Student: The target is a bacterial VOC domain-containing protein: MKQSIIHIALVVRDYDEAIDFYVNKLHFELIEDTYQPDQDKRWVVVSPPGSNGVALLLARASNEEQQQVVGNQTAGRVFLFLSTDDFWRDYERMVKDGIHFVREPKEQDYGTVAVFEDLYGNLWDLLQLHPDHPMAGR
The starting design is an 82-residue minibinder: NKEENEEILEILREIRKRLNKIASEVRKALYKMMREVRKSGLGDKAKKKALAVLEYASAAAFAIYRDAMAIISAMEEAVRRQ

Predicted complex (target, then binder):
């Protein structure tokens, strides 16, 4: 049996402000941006650099309930985990580019980790796993 | 040398920022035109034809943007290996 998760939806207030943050501040790649005239919506996909795995689908909030979810995908828990091949290179660049880290870097049994916010306050781990970790290099 | 490599990488980063901005303006313009066609008084057949042309133009512009980003990524990788 072969299945995979290809997209994770992120509820956004505006497509272009979210693209600007993820592409220009986090250095994600814009994989697709297609306007759908019948529904007046866009299909927007962004992906971490060098990744051929799961990508984010940016989904514009279209009603009040969805707008209330913006910045709160996981009720104050870490939303997603961004693996890096060089923690300090990426951490230092992100700080220089103005990314807000809510938790400073820490060494843990599994690797080096810090927590940052996206433009809406969704929480992300930035982490570098030890090379012998089962998930290292994914 | 490392200082020279870092300067090249910074130039490539600036090029990325400029291309992202240009591509964003192109997308905004094309999407605005498509919205105007959708809201127009044109008949259904004329709307479909006009939207098809604009969709093709949008896809072509995005393919060029993706190719440019791929070239920049390859240049960065080559610099980092030195």
């Amino acid at each position: 049996m072969k299945q995979s998760i290809i997209h994770i939806a992120l509820v956004v207030r505006d497509y272009d402000e979210a693209i600007d943050f993820y592409v220009n501040k986090l250095h994600f790649e814009l994989i697709e941006d297609t306007y759908q005239p019948d529904q007046d919506k866009r299909w927007v996909v962004v992906s971490p650099p060098g990744s051929n795995g799961v990508a984010l689908l940016l989904a514009r909030a279209s009603n009040e309930e969805q707008q209330q979810v913006v910045g709160n995908q996981t009720a104050g828990r870490v939303f997603l985990f961004l693996s890096t091949d060089d923690f300090w290179r990426d951490y230092e660049r992100m700080v220089k580019d103005g990314i807000h880290f809510v938790r400073e870097p820490k060494e843990q049994d599994y690797g080096t980790v810090a927590v940052f916010e996206d433009l809406y306050g969704n929480l992300w781990d930035l982490l570098q796993l030890h090379p012998d970790h089962p998930m290292a290099g994914r | 040398n490392k200082e020279e490599n870092e300067e090249i990488l910074e130039i490539l980063r600036e090029i990325r920022k400029r291309l992202n901005k240009i591509a964003s303006e192109v997308r905004k313009a094309l999407y605005k035109m498509m919205r105007e066609v959708r809201k127009s008084g044109l008949g259904d057949k004329a709307k479909k034809k006009a939207l098809a042309v604009l969709e093709y133009a949008s896809a072509a512009a995005f393919a060029i943007y993706r190719d440019a980003m791929a070239i920049i990524s390859a240049m960065e990788e080559a610099v980092r290996r030195q």
How does it sit?

Tutor: The binder's first helix runs past target Asp16, Asn24 and Arg93 and reaches the stretch from Asp33 to Arg42. Its second helix lies against the target strand from Glu29 to Glu32. Every structure and binding effect here is computed, not measured.

Student: Is mutating the binder's asparagine 20 to isoleucine tolerated?

Tutor: No, predicted affinity falls sharply. Asn20, in the first helix, hydrogen-bonds to target Asn24. Isoleucine cannot do that, and the variant finds no convincing placement.

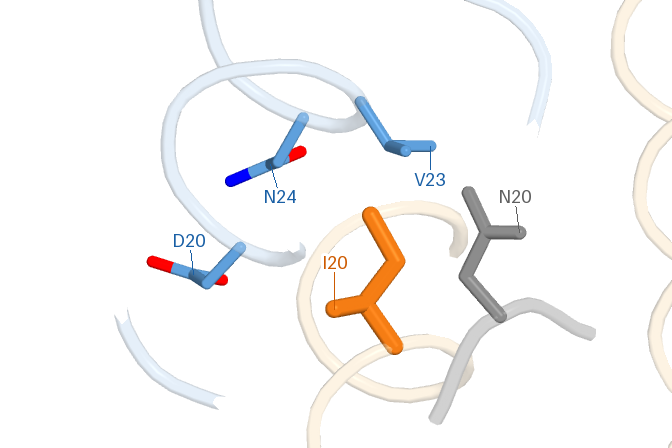
Asparagine 20 to isoleucine near target Val23 and Asn24, with the old side chain gray, the new orange and the target blue. These views use one predicted model apiece and draw its polar contacts as dashes; the text goes by what most predictions agree on, which may be fewer bonds.

Student: Does leucine 51 to arginine, in the second helix, cost us anything?

Tutor: Yes, predicted binding weakens. Arginine keeps leucine's contact with target Pro37 and adds a salt bridge to Asp38, but binder Arg38 stops resting on that proline. Perhaps the two arginines compete.

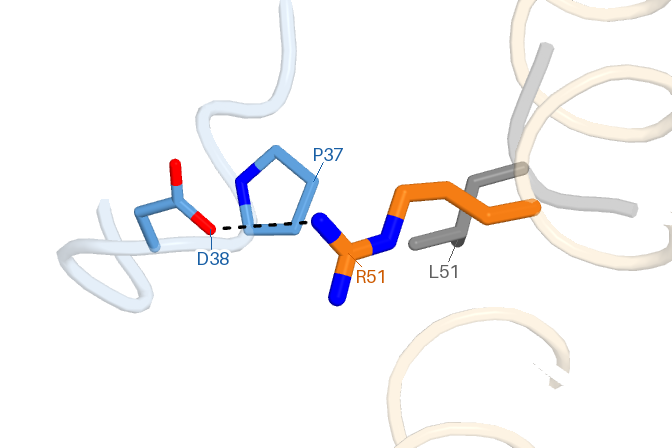
Leucine 51 to arginine, with target Pro37 and Asp38.

Student: Is the leucine 51 to valine variant a stronger binder?

Tutor: No, it is predicted to be about equivalent. The shorter valine loses touch with target Pro37, so that contact seems dispensable.

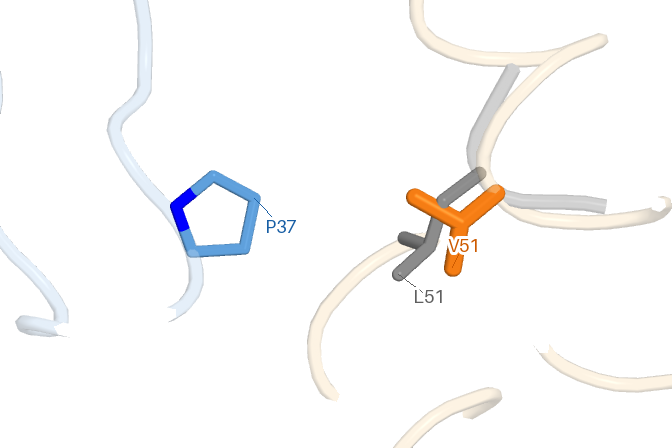
Leucine 51 to valine beside target Pro37.

Student: Good or bad for binding: arginine 38 to lysine?

Tutor: Good, in the prediction, and this becomes the parent sequence. Arginine, late in the first helix, hydrogen-bonded to the backbone of target Pro37 and paired with Asp40. Lysine only grazes target Pro37 and Asp38, so the contacts don't explain the gain.

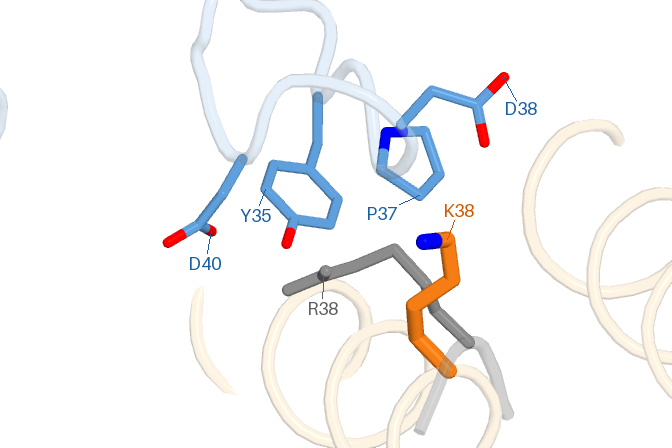
Arginine 38 to lysine near target Pro37, Asp38 and Asp40.

Student: Should I expect serine 58 to histidine to change binding?

Tutor: Expect a change for the worse. Serine, in the second helix, had no lasting target contact. Histidine presses on target Asp33, while binder Tyr31 loses its hydrogen bonds there, suggesting that the added ring displaces it.

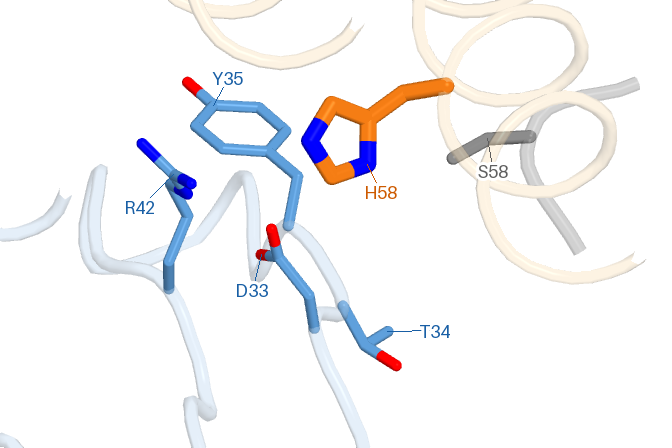
Serine 58 to histidine near target Asp33 and Tyr35.

Student: Characterise the effect of serine 24 to threonine.

Tutor: Unfavourable: modelled binding suffers. Serine, midway along the first helix, made no stable contact, and threonine merely brushes target Asp16. The cause is unclear.

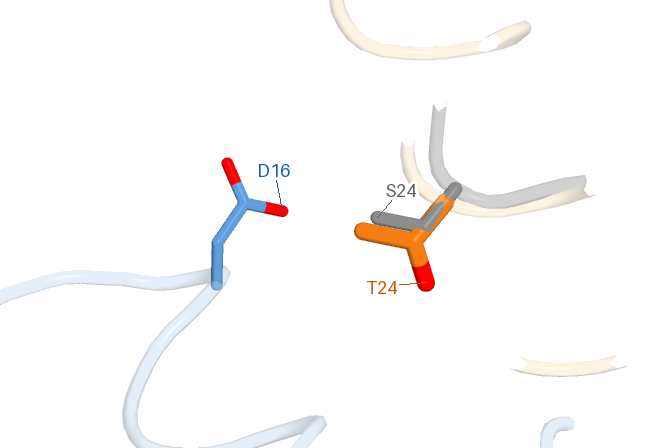
Serine 24 to threonine beside target Asp16.

Student: Are arginine 13 to phenylalanine, serine 24 to threonine and alanine 29 to serine tolerated together?

Tutor: Yes, predicted affinity even improves, and all three enter the parent sequence. Arg13 sat near the like-charged target Arg93, whereas phenylalanine lies against both Arg93 and His27. The binder shifts, and Thr24 now meets target Ile19 and Val23 and hydrogen-bonds to Asn24. Position 29 stays out of contact. Relieving repulsion may help, but no single mutation can take the credit.

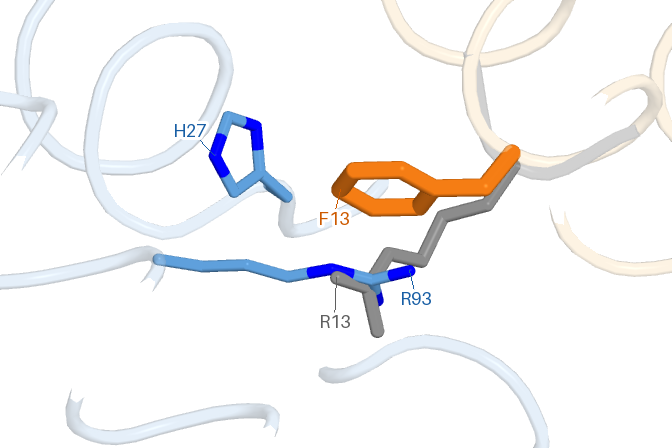
Arginine 13 to phenylalanine with target His27 and Arg93, the old binder overlaid on the new pose.

Student: Is there a cost to combining lysine 17 to histidine, phenylalanine 62 to valine and methionine 69 to glutamate?

Tutor: Yes, a large predicted loss, with no reliable pose. Lys17 touched target His27, Phe62 covered Leu30 through Glu32, and Met69 rested on Glu29. A glutamate there might repel Glu29, though the three effects can't be separated.

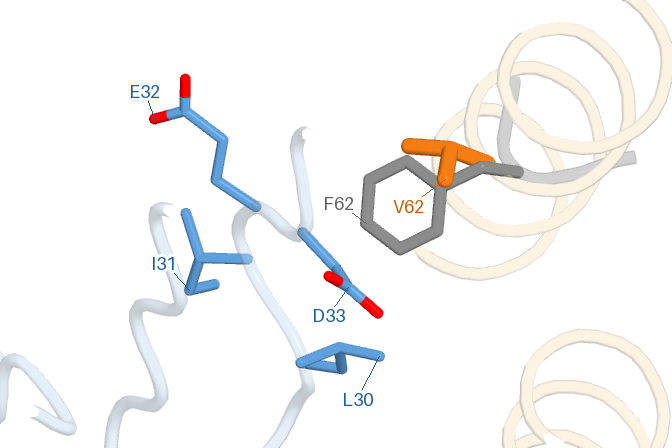
Phenylalanine 62 to valine near target Leu30 through Asp33, the variant overlaid on the earlier pose.

Student: Is the lysine 39 to glutamate variant stronger than the parent sequence?

Tutor: No, computed binding is similar. Neither side chain engages the target, which probably explains why reversing the charge matters so little.

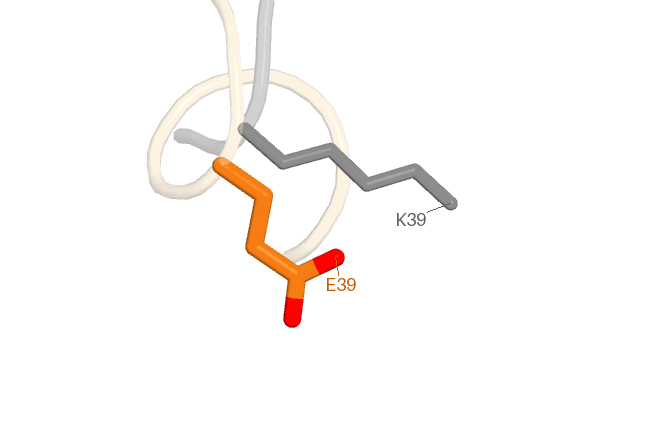
Lysine 39 to glutamate, with no target residue close enough to draw.

Student: And lysine 28 to glutamate, good or bad?

Tutor: Very bad, by the prediction. Lysine, in the first helix, lay against target Asp16. Glutamate loses that contact, plausibly because the acids repel, and binder Thr24 also leaves target Ile19.

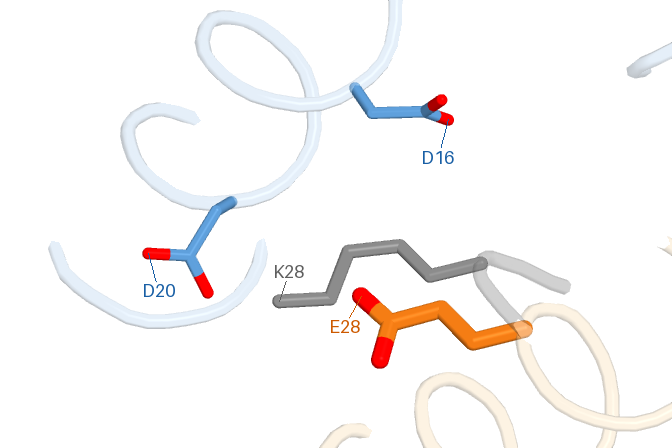
Lysine 28 to glutamate near target Asp16 and Asp20.

Student: Should phenylalanine 62 to leucine leave binding intact, or change it?

Tutor: Predicted binding changes for the better, and leucine joins the parent sequence. It keeps target Leu30 and Glu32 while giving up Ile31. Binder Asn20 and Tyr31 gain hydrogen bonds to the backbone of target Val23 and Tyr35, respectively. The smaller hydrophobic side chain may let the helices settle better.

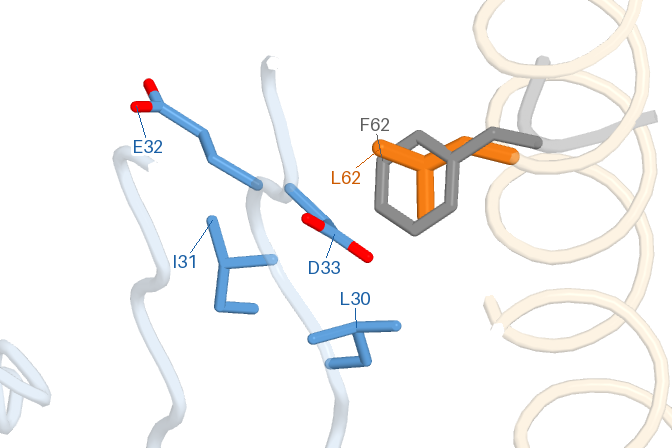
Phenylalanine 62 to leucine against target Leu30 through Asp33.

Student: Characterise tyrosine 31 to valine, lysine 38 to serine and glutamate 55 to asparagine together.

Tutor: Neutral: modelled binding is about the same. Valine keeps target Arg42 but loses tyrosine's bonds to Asp33 and Tyr35. Serine drops the bonds Lys38 had by now formed with target Tyr35 and Asp40, and position 55 loses a faint touch on Tyr35. Binder Arg35 picks up both of lysine's partners, perhaps compensating.

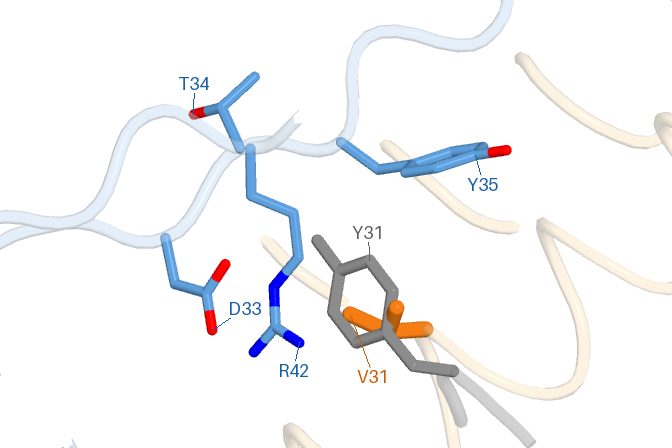
Tyrosine 31 to valine near target Asp33, Tyr35 and Arg42.

Student: Is lysine 28 to glutamate tolerated in the current parent sequence?

Tutor: No, predicted affinity drops. This time glutamate stays against target Asp16, as lysine did, putting two negative charges side by side.

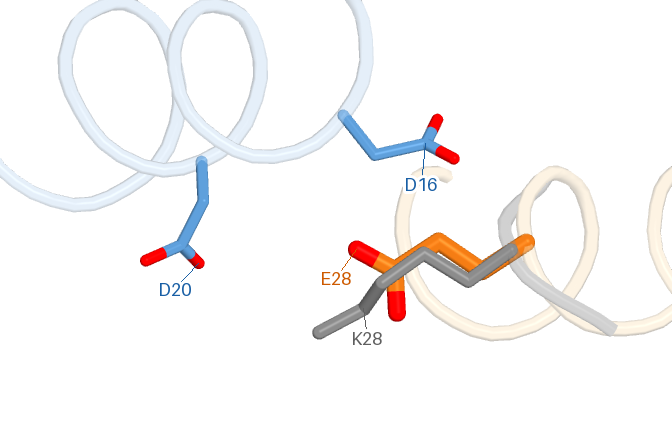
Lysine 28 to glutamate in this parent sequence, with target Asp16 and Asp20.

Student: Does asparagine 20 to histidine cost anything?

Tutor: Yes, a great deal of predicted binding. Histidine still touches target Val23 but trades the hydrogen bond to its backbone for one to Asp20. The binder shifts, separating its Arg16 from target Glu29 and its Lys17 from target His27.

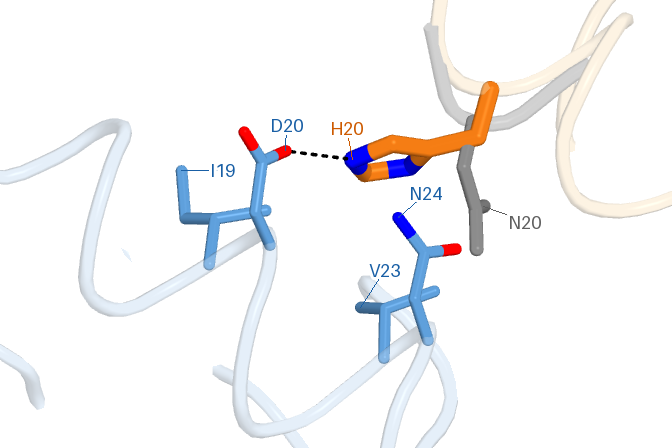
Asparagine 20 to histidine near target Asp20, Val23 and Asn24, the old binder overlaid on the new pose.

Student: Does asparagine 20 to phenylalanine make a stronger binder?

Tutor: No, one predicted to be far weaker. The ring spreads across target Ile19, Asp20, Val23 and Asn24, but the backbone bond goes, and the shifted binder loses contacts with target Arg93 and Glu29. All three replacements suggest that this spot suits a compact polar side chain.

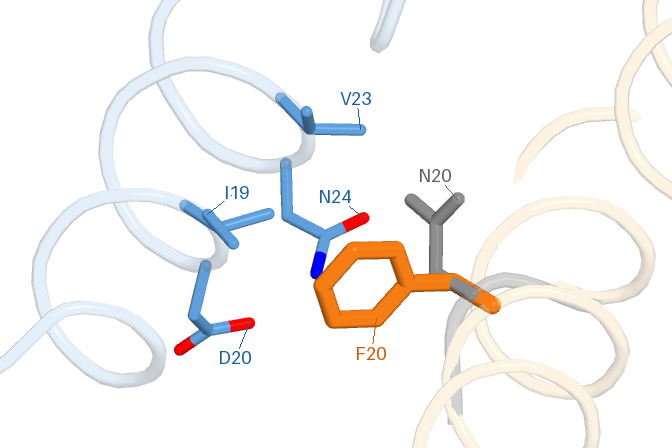
Asparagine 20 to phenylalanine near target Ile19, Val23 and Asn24, the old binder overlaid on the new pose.

Student: Is lysine 28 to tyrosine good or bad?

Tutor: Neither, in the model. Tyrosine rests on target Asp16 as lysine did, while contacts around binder Tyr31 rearrange. Position 28 apparently needn't be positive, although a negative charge hurts.

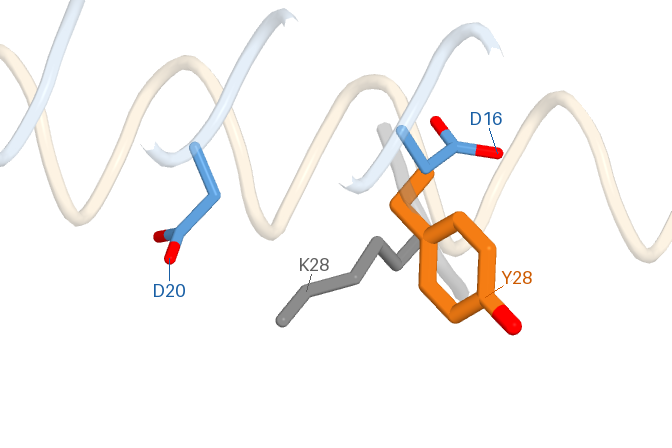
Lysine 28 to tyrosine near target Asp16 and Asp20.

Student: What should I expect from isoleucine 15 to glutamate, threonine 24 to serine and leucine 30 to isoleucine?

Tutor: Expect weaker binding. Binder positions 15 and 30 make no lasting target contact either way. Serine loses threonine's packing on target Ile19 and Val23 and its bond to Asn24. The missing methyl may matter in this pose, but the other mutations could disturb the helix.

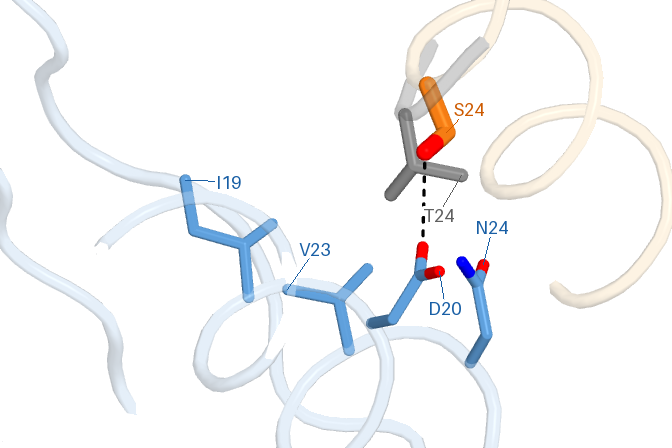
Threonine 24 to serine near target Ile19, Val23 and Asn24.

Student: How would you characterise lysine 38 to methionine?

Tutor: Neutral: computed binding holds. Methionine only skims target Tyr35, losing the hydrogen bond to it and the salt bridge to Asp40. Those bonds seem to contribute little.

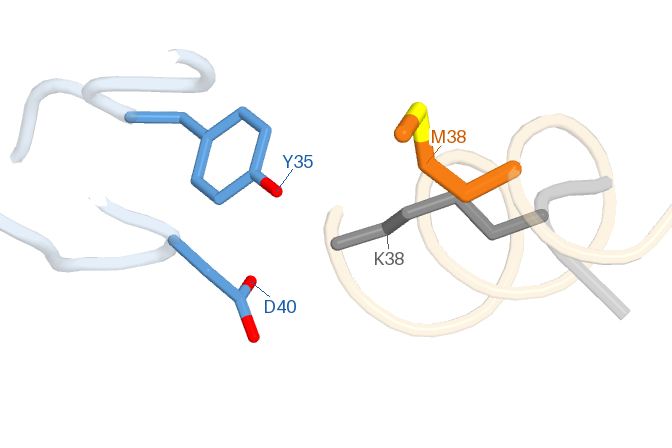
Lysine 38 to methionine near target Tyr35 and Asp40.

Student: Is glutamate 10 to lysine tolerated?

Tutor: Yes, with predicted affinity essentially unchanged. Glutamate paired with target Arg93 and lysine has no steady partner, so this salt bridge, early in the first helix, looks optional.

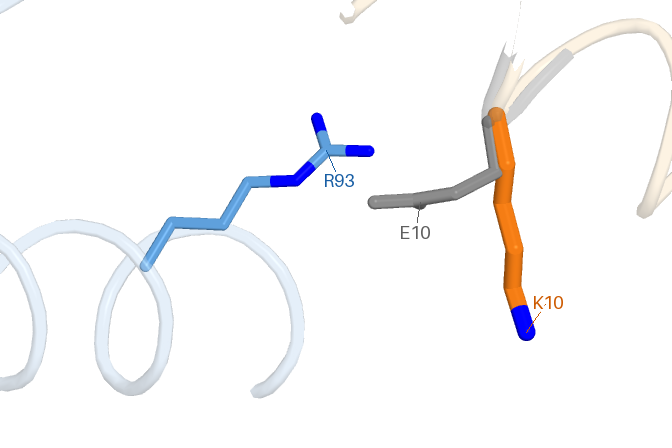
Glutamate 10 to lysine beside target Arg93.

Student: Which design comes out best overall?

Tutor: The one carrying Phe13, Thr24, Ser29, Lys38 and Leu62, predicted to bind far better than the start: NKEENEEILEILFEIRKRLNKIATEVRKSLYKMMREVKKSGLGDKAKKKALAVLEYASAAALAIYRDAMAIISAMEEAVRRQ

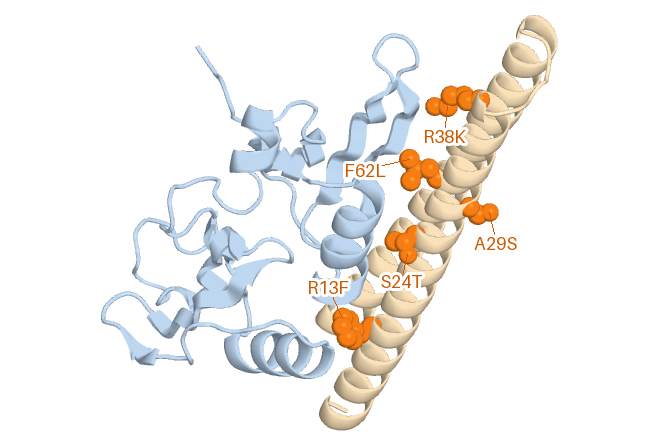
The final complex, target pale blue and binder pale orange, with side chains that differ from the start as orange spheres.

Student: So what does this target want from a binder?

Tutor: The predictions favour a compact, hydrogen-bonding asparagine at binder position 20, against target Val23. They also favour Phe13 on target His27 and Arg93 together with Thr24 on target Ile19, Val23 and Asn24, though threonine alone did harm. On the target strand, they prefer a medium-sized hydrophobic leucine at 62, over Leu30. Binder Arg16, Arg27 and Arg66 pair with target Glu29 or Asp33, and Tyr65 bonds to the Leu30 backbone, but none was varied.

Binder positions 10 and 39 look permissive, as does 38, although lysine beat arginine there. The predictions argue against bulky or hydrophobic replacements at 20, an acid at 28 facing target Asp16, arginine at 51 and histidine at 58.